Engineer: The target is a DUF4873 domain-containing protein from Streptomycetaceae: MDDIEDNQPTEAYIGPATVVTSSGFIPVEAELFIRPDPTGTTVLKTWSGHLEADTDVNLFAVATSPCTLRLPDGREGTFMPGAVTVGTGVIPVTGRGLAPFASE

The starting design is a 68-residue minibinder: PSEAQRARMRELLLRHGQAMARGDVREADRLMREILDHAKETGSPMFRRMAERAGERHMAFRARMAAQ

Here is the predicted structure of the unmutated complex.
Amino acid sequence: MDDIEDNQPTEAYIGPATVVTSSGFIPVEAELFIRPDPTGTTVLKTWSGHLEADTDVNLFAVATSPCTLRLPDGREGTFMPGAVTVGTGVIPVTGRGLAPFASE
Amino acid sequence: PSEAQRARMRELLLRHGQAMARGDVREADRLMREILDHAKETGSPMFRRMAERAGERHMAFRARMAAQ
């Protein structure tokens, strides 16, 4: 039940972003974190967090697997949406591959 | 919220997670208060929800520390 975020986060992104879907673009505000791989020699990192869409944006367009997140600078990353929060607009994020906000 | 307000929230959330990851209860408590104060001062519903999520992580962290 506890948050698996015990690994020490090394980077975060708080800011605007866009979820790119087949039916259009969803403007969101992102709260994202990068955590290092505990093995230490590989630069594999995980990223996760939450996105928040505007008040009444419909979220069915992000109902299934993988979604694309685009930052204002054009960088993109892939994520798996989690169970939508009871309130509207909040989308939990499990990142796939490289975080689009990583400084590297 | 302004870019400065976002940058401060980012720093607070990052340091809070780091304190929890190393088991530093006093620092995690201090940062949690700062997160709550920043969200209230900013008046952003998004920051309030970020603070609430941080609070849930904080409560889980405190429960883990109390069980040790």

How does it sit?

Analyst: All structures and binding changes here are computed, and none is confirmed by measurement. On binder helix 1, Arg6 forms a salt bridge with target Glu29 and, like Arg10, lies against target Ile14. Binder Leu13 meets target Phe33, and binder Leu14 covers target Pro9 to Glu11. Binder Gln18 and Ala21 reach target Gln8, with Gln18 also hydrogen-bonding to the target's Pro9 backbone.

On helix 3, Met46 rests on target Glu29 and Glu52, and Met50 on target Ile14 and Glu31. Binder Arg49 and Arg53 pair with target Glu52 and Glu31, respectively.

Engineer: Give me a call on the first trial, E56K with A67R: keep, cut, or indifferent?

Analyst: Keep; predicted binding improves, making this the current lead. Neither position holds a lasting contact before or after, so direct contacts don't explain it. Added positive charge may suit this acidic target.

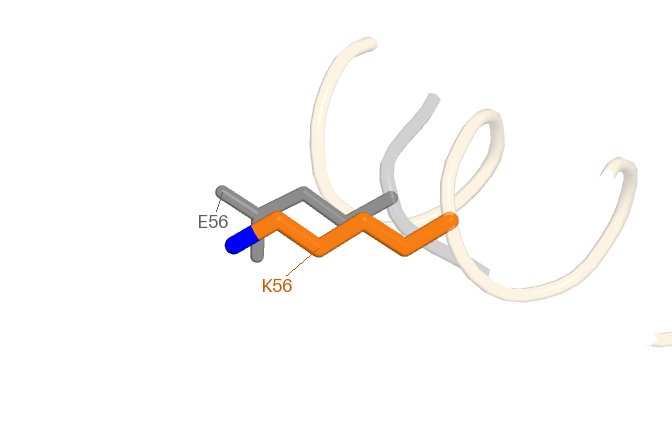
Binder substitution E56K, with no target residue near enough to draw; close-ups show old side chains in gray, new ones in orange and target residues in blue. Each close-up shows one of several predicted models, with close polar atoms joined by dashes; only those that persist from model to model count as bonds in the text.

Engineer: Does R10Y with R64I enhance binding?

Analyst: No, it sharply reduces predicted binding. Binder Arg10 lies on target Ala12 and Ile14, and binder Arg64 on target Glu5. The variant cannot be placed reliably, so its contacts are unknown and neither substitution can be singled out.

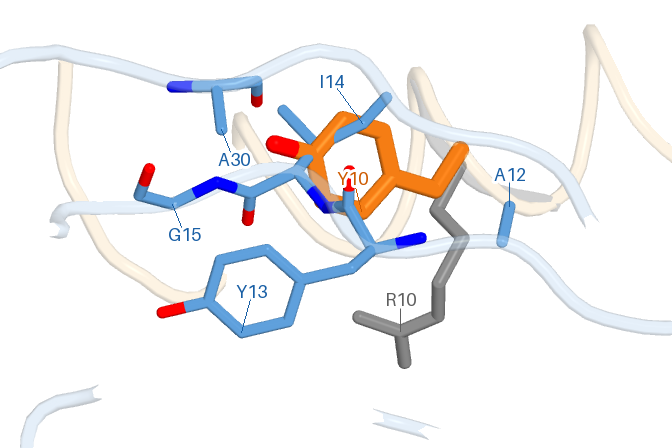
R10Y overlaid on the current lead's pose, near target Ala12, Tyr13 and Ile14.

Engineer: How would R6I with M50Y change the interaction?

Analyst: It is expected to weaken it greatly. Binder Ile6 still touches target Ile14 but gives up target Gly15 and the Glu29 salt bridge. Binder Tyr50 keeps methionine's partners, target Ile14 and Glu31. The lost charge pair is a plausible cause, though the rigid ring may also fit poorly.

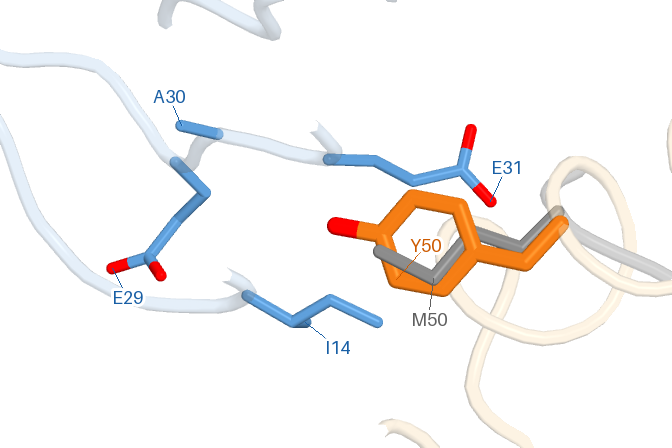
M50Y beside target Ile14, Glu29 and Glu31.

Engineer: Is R49Y with R57I tolerated without loss of affinity?

Analyst: No, much of the predicted affinity goes, and no dependable pose emerges. Tyrosine cannot reproduce binder Arg49's salt bridge to target Glu52. Replacing binder Arg57, which touches target Ile4, removes a like charge near target Arg35, but any relief appears insufficient.

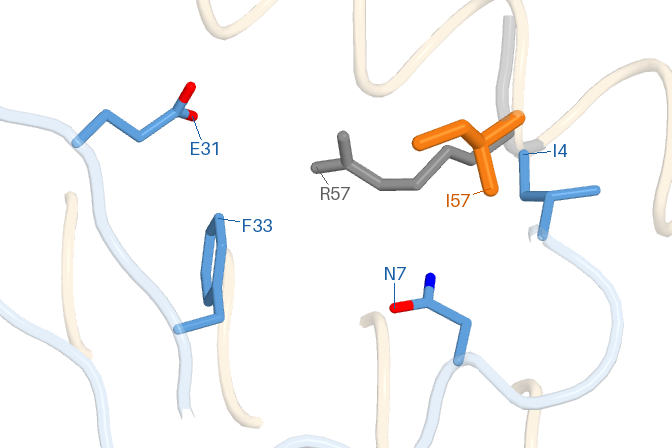
R57I overlaid on the current lead's pose, near target Ile4, Asn7 and Phe33.

Engineer: Keep, cut, or indifferent on M20H with R64N?

Analyst: Indifferent; predicted binding is about flat, so the current lead stays. Binder position 20 has no stable contact either way, and Asn64 loses arginine's contact with target Glu5. That contact seems dispensable.

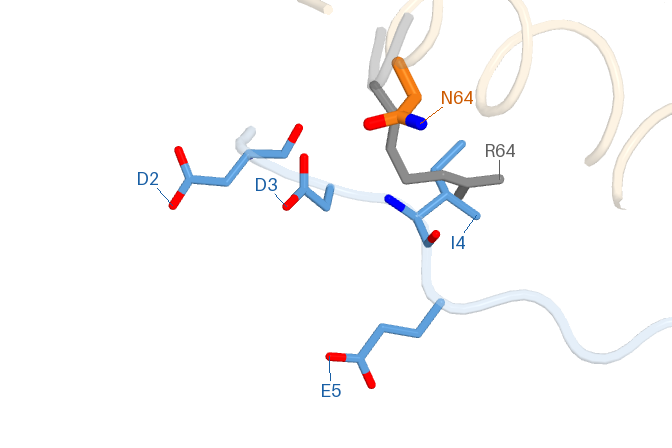
R64N beside target Asp3, Ile4 and Glu5.

Engineer: Does A21M with D29R enhance binding?

Analyst: No, modelled binding falls steeply. Binder Arg29, on helix 2, forms salt bridges with target Glu31 and Glu52, where aspartate had no lasting contact. But the binder shifts, its Met21 leaves target Gln8, and its Gln18 loses the backbone hydrogen bond. New salt bridges may cost more than they return when the interface must rearrange.

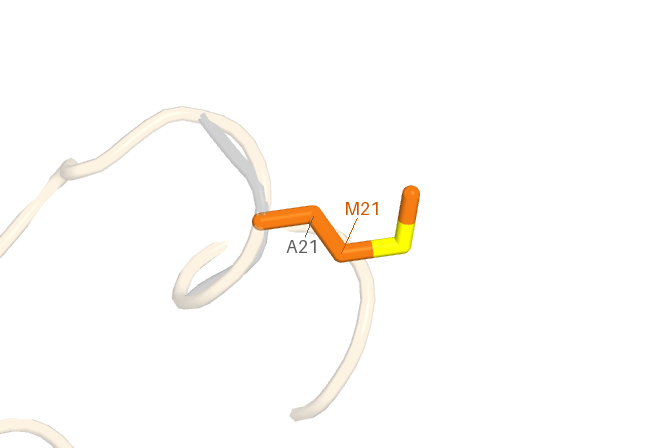
A21M with the earlier binder overlaid on the new pose and no target residue near enough to draw.

Engineer: How would R6E with R57N change the interaction?

Analyst: It would weaken it severely, by prediction, leaving no trustworthy pose. Binder position 6 turns negative where it paired with target Glu29, which suggests repulsion. Binder Arg57's contact with target Ile4 may also be lost.

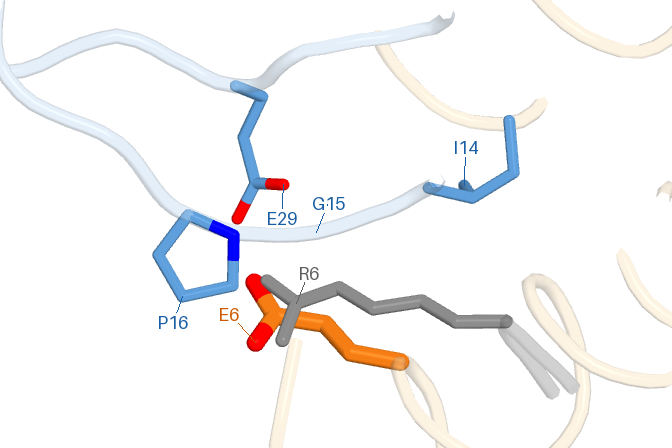
R6E beside target Ile14, Gly15 and Glu29.

Engineer: Is R49T with M50W tolerated?

Analyst: No, the computed loss of affinity is large. Binder Thr49 only grazes target Glu52, without the salt bridge, while the bulkier Trp50 adds target Glu29 to methionine's contacts. The binder shifts, its Arg6 leaving target Ile14 and its Arg10 pairing with target Glu29. Lost charge or added bulk could be responsible.

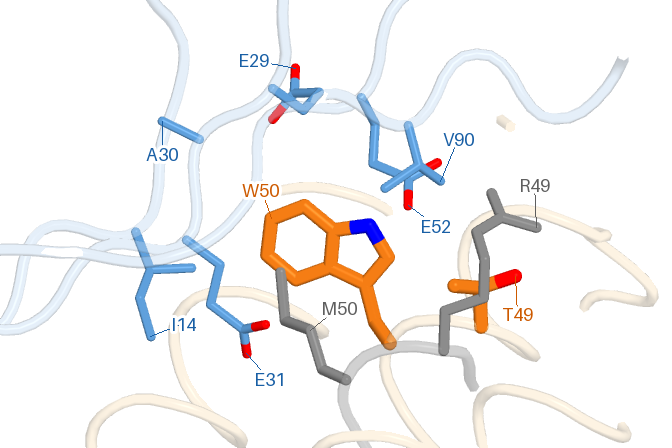
M50W and R49T near target Ile14, Glu29, Glu31 and Glu52.

Engineer: What's your call on R10Y with R49K?

Analyst: Cut; predicted binding is far worse. The binder docks differently, with Tyr10 on target Pro9, Phe33 and Pro36 instead of Ala12 and Ile14. Binder Lys49 keeps the charge but loses target Glu52. Both trials containing R10Y fare badly, which casts suspicion on it without isolating it.

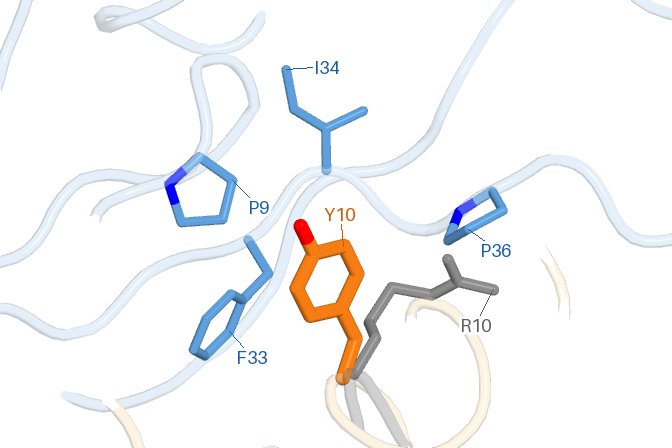
R10Y with the earlier binder overlaid on the new pose, near target Pro9, Phe33 and Pro36.

Engineer: Does G17A with A21F enhance binding?

Analyst: No, it reduces predicted binding. Binder Ala17 settles against target Pro9, which glycine only brushed, and binder Phe21 reaches target Asn7 as well as Gln8. However, binder Gln18 loses its hydrogen bond to target Pro9. The large ring may sit awkwardly against this loop.

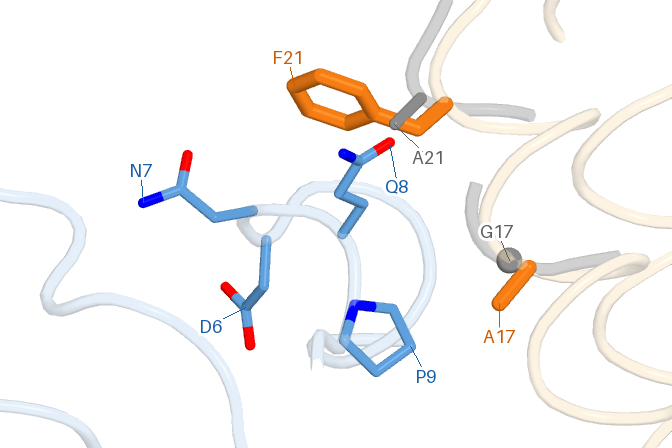
A21F and G17A beside target Asn7, Gln8 and Pro9.

Engineer: How would R6E with A60L change the interaction?

Analyst: It is predicted to weaken it. Binder Glu6 keeps target Ile14, but now places a negative charge beside target Glu29, a likely penalty. Binder Leu60 trades alanine's contact with target Ile4 for a glancing one with target Asp3.

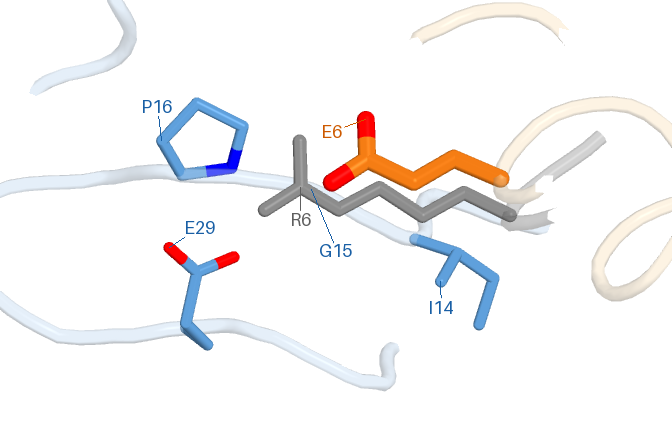
R6E near target Ile14, Pro16 and Glu29.

Engineer: Is H38R with R64A tolerated without loss of affinity?

Analyst: Yes, with expected affinity about unchanged; the current lead stays. Binder position 38 has no stable contact either way, and Ala64 lets go of target Glu5. Again binder Arg64 looks dispensable, which points toward R10Y as the trouble in its pairing with R64I.

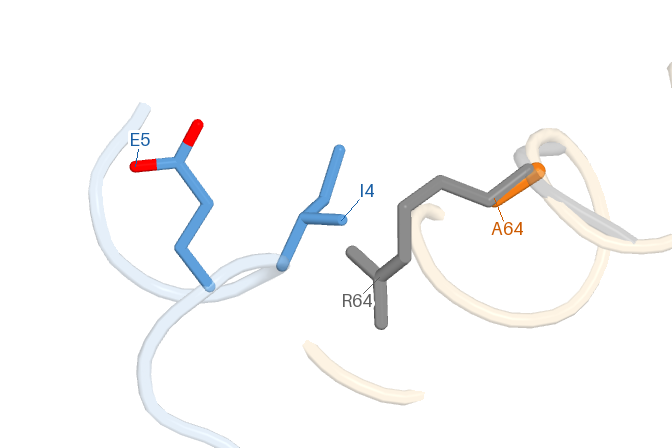
R64A beside target Ile4 and Glu5.

Engineer: Give me a call on G17A with A60K.

Analyst: Keep; predicted binding improves, and this becomes the current lead. Binder Ala17 rests on target Pro9, while binder Lys60 exchanges target Ile4 for Glu5, a sensible neighbor for a positive side chain. Binder Met20 gains target Gln8, though binder Leu14 and Gln18 lose their respective packing and hydrogen bond with target Pro9.

That hydrogen bond disappears in both G17A trials, so its loss alone cannot explain the earlier decline. The accompanying substitution probably makes the difference.

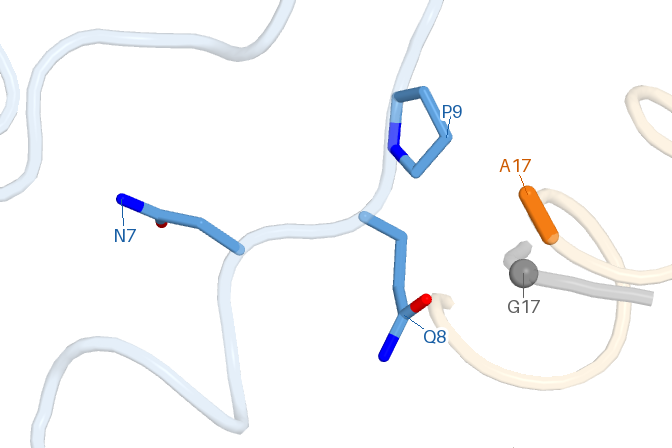
G17A beside target Asn7, Gln8 and Pro9.

Engineer: Does R6Y with M50R enhance binding?

Analyst: No, computed binding drops heavily. Binder Tyr6 replaces the salt bridge to target Glu29 with a hydrogen bond. Binder Arg50 gains a salt bridge to target Glu31 but leaves target Ile14, and the pose shifts, separating binder Leu13 from target Phe33. The new polar contacts apparently cannot repay those losses.

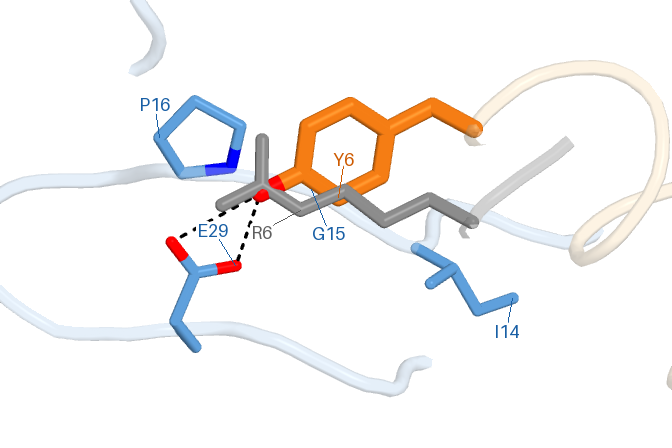
R6Y beside target Ile14, Gly15, Pro16 and Glu29.

Engineer: How would R6H with L14V change the interaction?

Analyst: The prediction is a much weaker one. Binder His6 scarcely reaches target Glu29, and binder Val14 meets target Ile14 instead of Glu11 and Ala12. In the shifted pose, binder Arg10 takes over the salt bridge, while binder Leu13 and Ala17 lose target Phe33 and Pro9. The longer original side chains may hold helix 1 in register.

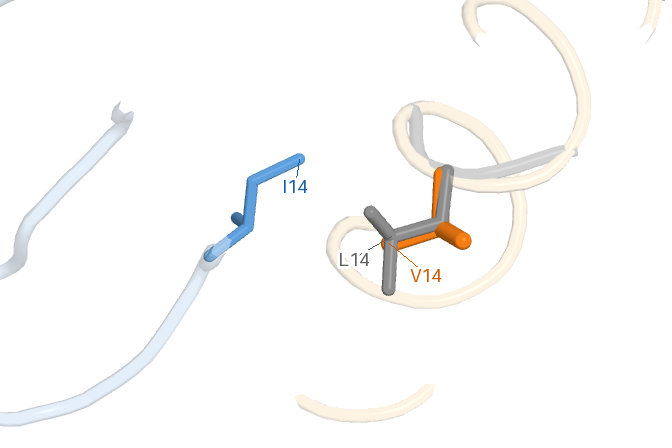
L14V with the earlier binder overlaid on the new pose, near target Ile14.

Engineer: Is R6E with R53M tolerated?

Analyst: No, predicted affinity falls sharply, and the placement is uncertain. In the current lead, Arg53 bridges target Glu31 and Glu52 and hydrogen-bonds to target His50; methionine cannot replace those interactions. R6E accompanies a decline wherever it appears, though, so the share due to R53M is unclear.

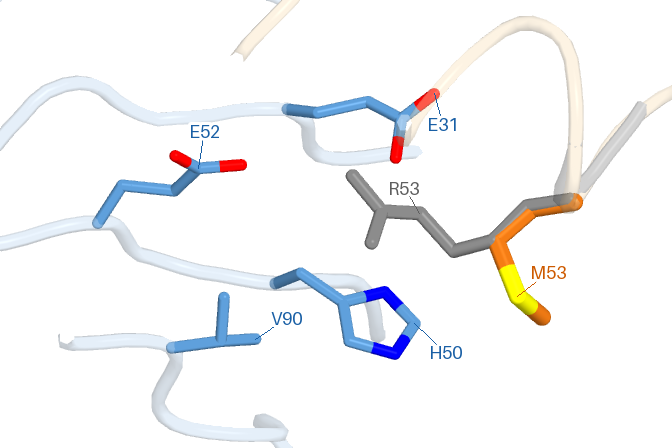
R53M overlaid on the current lead's pose, near target Glu31, His50 and Glu52.

Engineer: Keep, cut, or indifferent on R53E with K60Q?

Analyst: Cut; modelled binding is far worse, with no credible pose. Binder Glu53 would face target Glu31 and Glu52, probably turning attraction into repulsion. Binder Gln60 also removes the positive charge beside target Glu5.

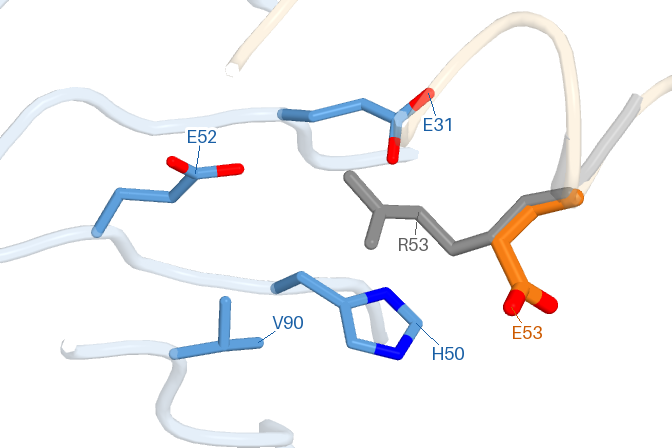
R53E overlaid on the current lead's pose, near target Glu31, His50 and Glu52.

Engineer: Does R49K with R67E enhance binding?

Analyst: No, it greatly reduces predicted binding. Binder Lys49 keeps the salt bridge to target Glu52, but binder Met46 and Arg53 lose their links to that residue, and binder Met20 leaves target Gln8. Arginine may organize its neighbors better than lysine does. Binder position 67 has no lasting contact either way, yet reversing its charge could matter at a distance.

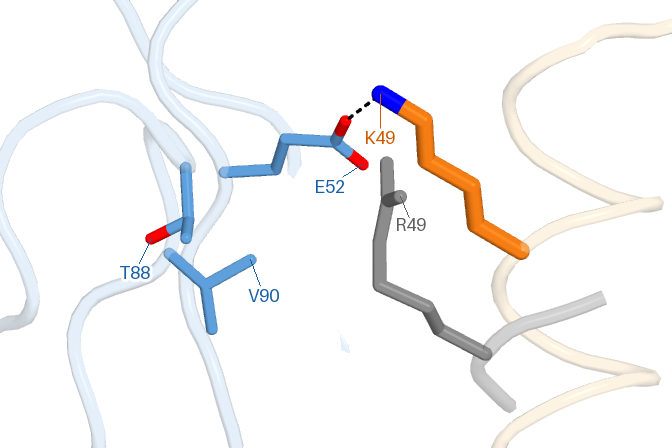
R49K beside target Glu52, Thr88 and Val90.

Engineer: Which design comes out best overall?

Analyst: The one carrying G17A, E56K, A60K and A67R, predicted to bind far better than the start, with a confidently modelled interface. Its sequence is: PSEAQRARMRELLLRHAQAMARGDVREADRLMREILDHAKETGSPMFRRMAERAGKRHMKFRARMARQ

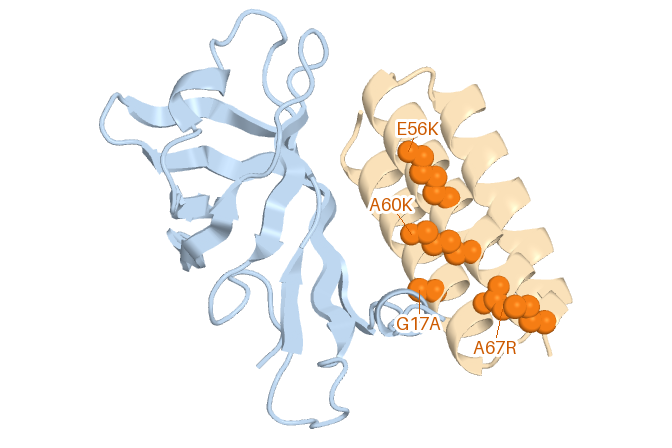
The final complex, with the target pale blue, the binder pale orange and side chains that differ from the start as orange spheres.

Engineer: So what does this target want from a binder?

Analyst: The predictions favor arginines facing the acidic strands: binder Arg6 at target Glu29, binder Arg49 at target Glu52, and binder Arg53 among target Glu31, His50 and Glu52. They also favor binder Arg10 along target Ala12 and Ile14. Moderately sized nonpolar side chains complete the surface, with binder Leu13 on target Phe33, binder Leu14 on target Glu11 and Ala12, binder Met46 on target Glu29 and Glu52, and binder Met50 on target Ile14.

Near the target's Gln8 and Pro9, the favored design has small alanines at binder positions 17 and 21. It also has binder Lys60 by target Glu5 and positive residues at binder positions 56 and 67, while position 64 accepts asparagine or alanine.

The predictions argue against removing or reversing the central positive charges, assuming lysine can replace arginine, and adding bulk at binder positions 21 and 50. Because every trial pairs two substitutions, these preferences for individual positions remain inferences.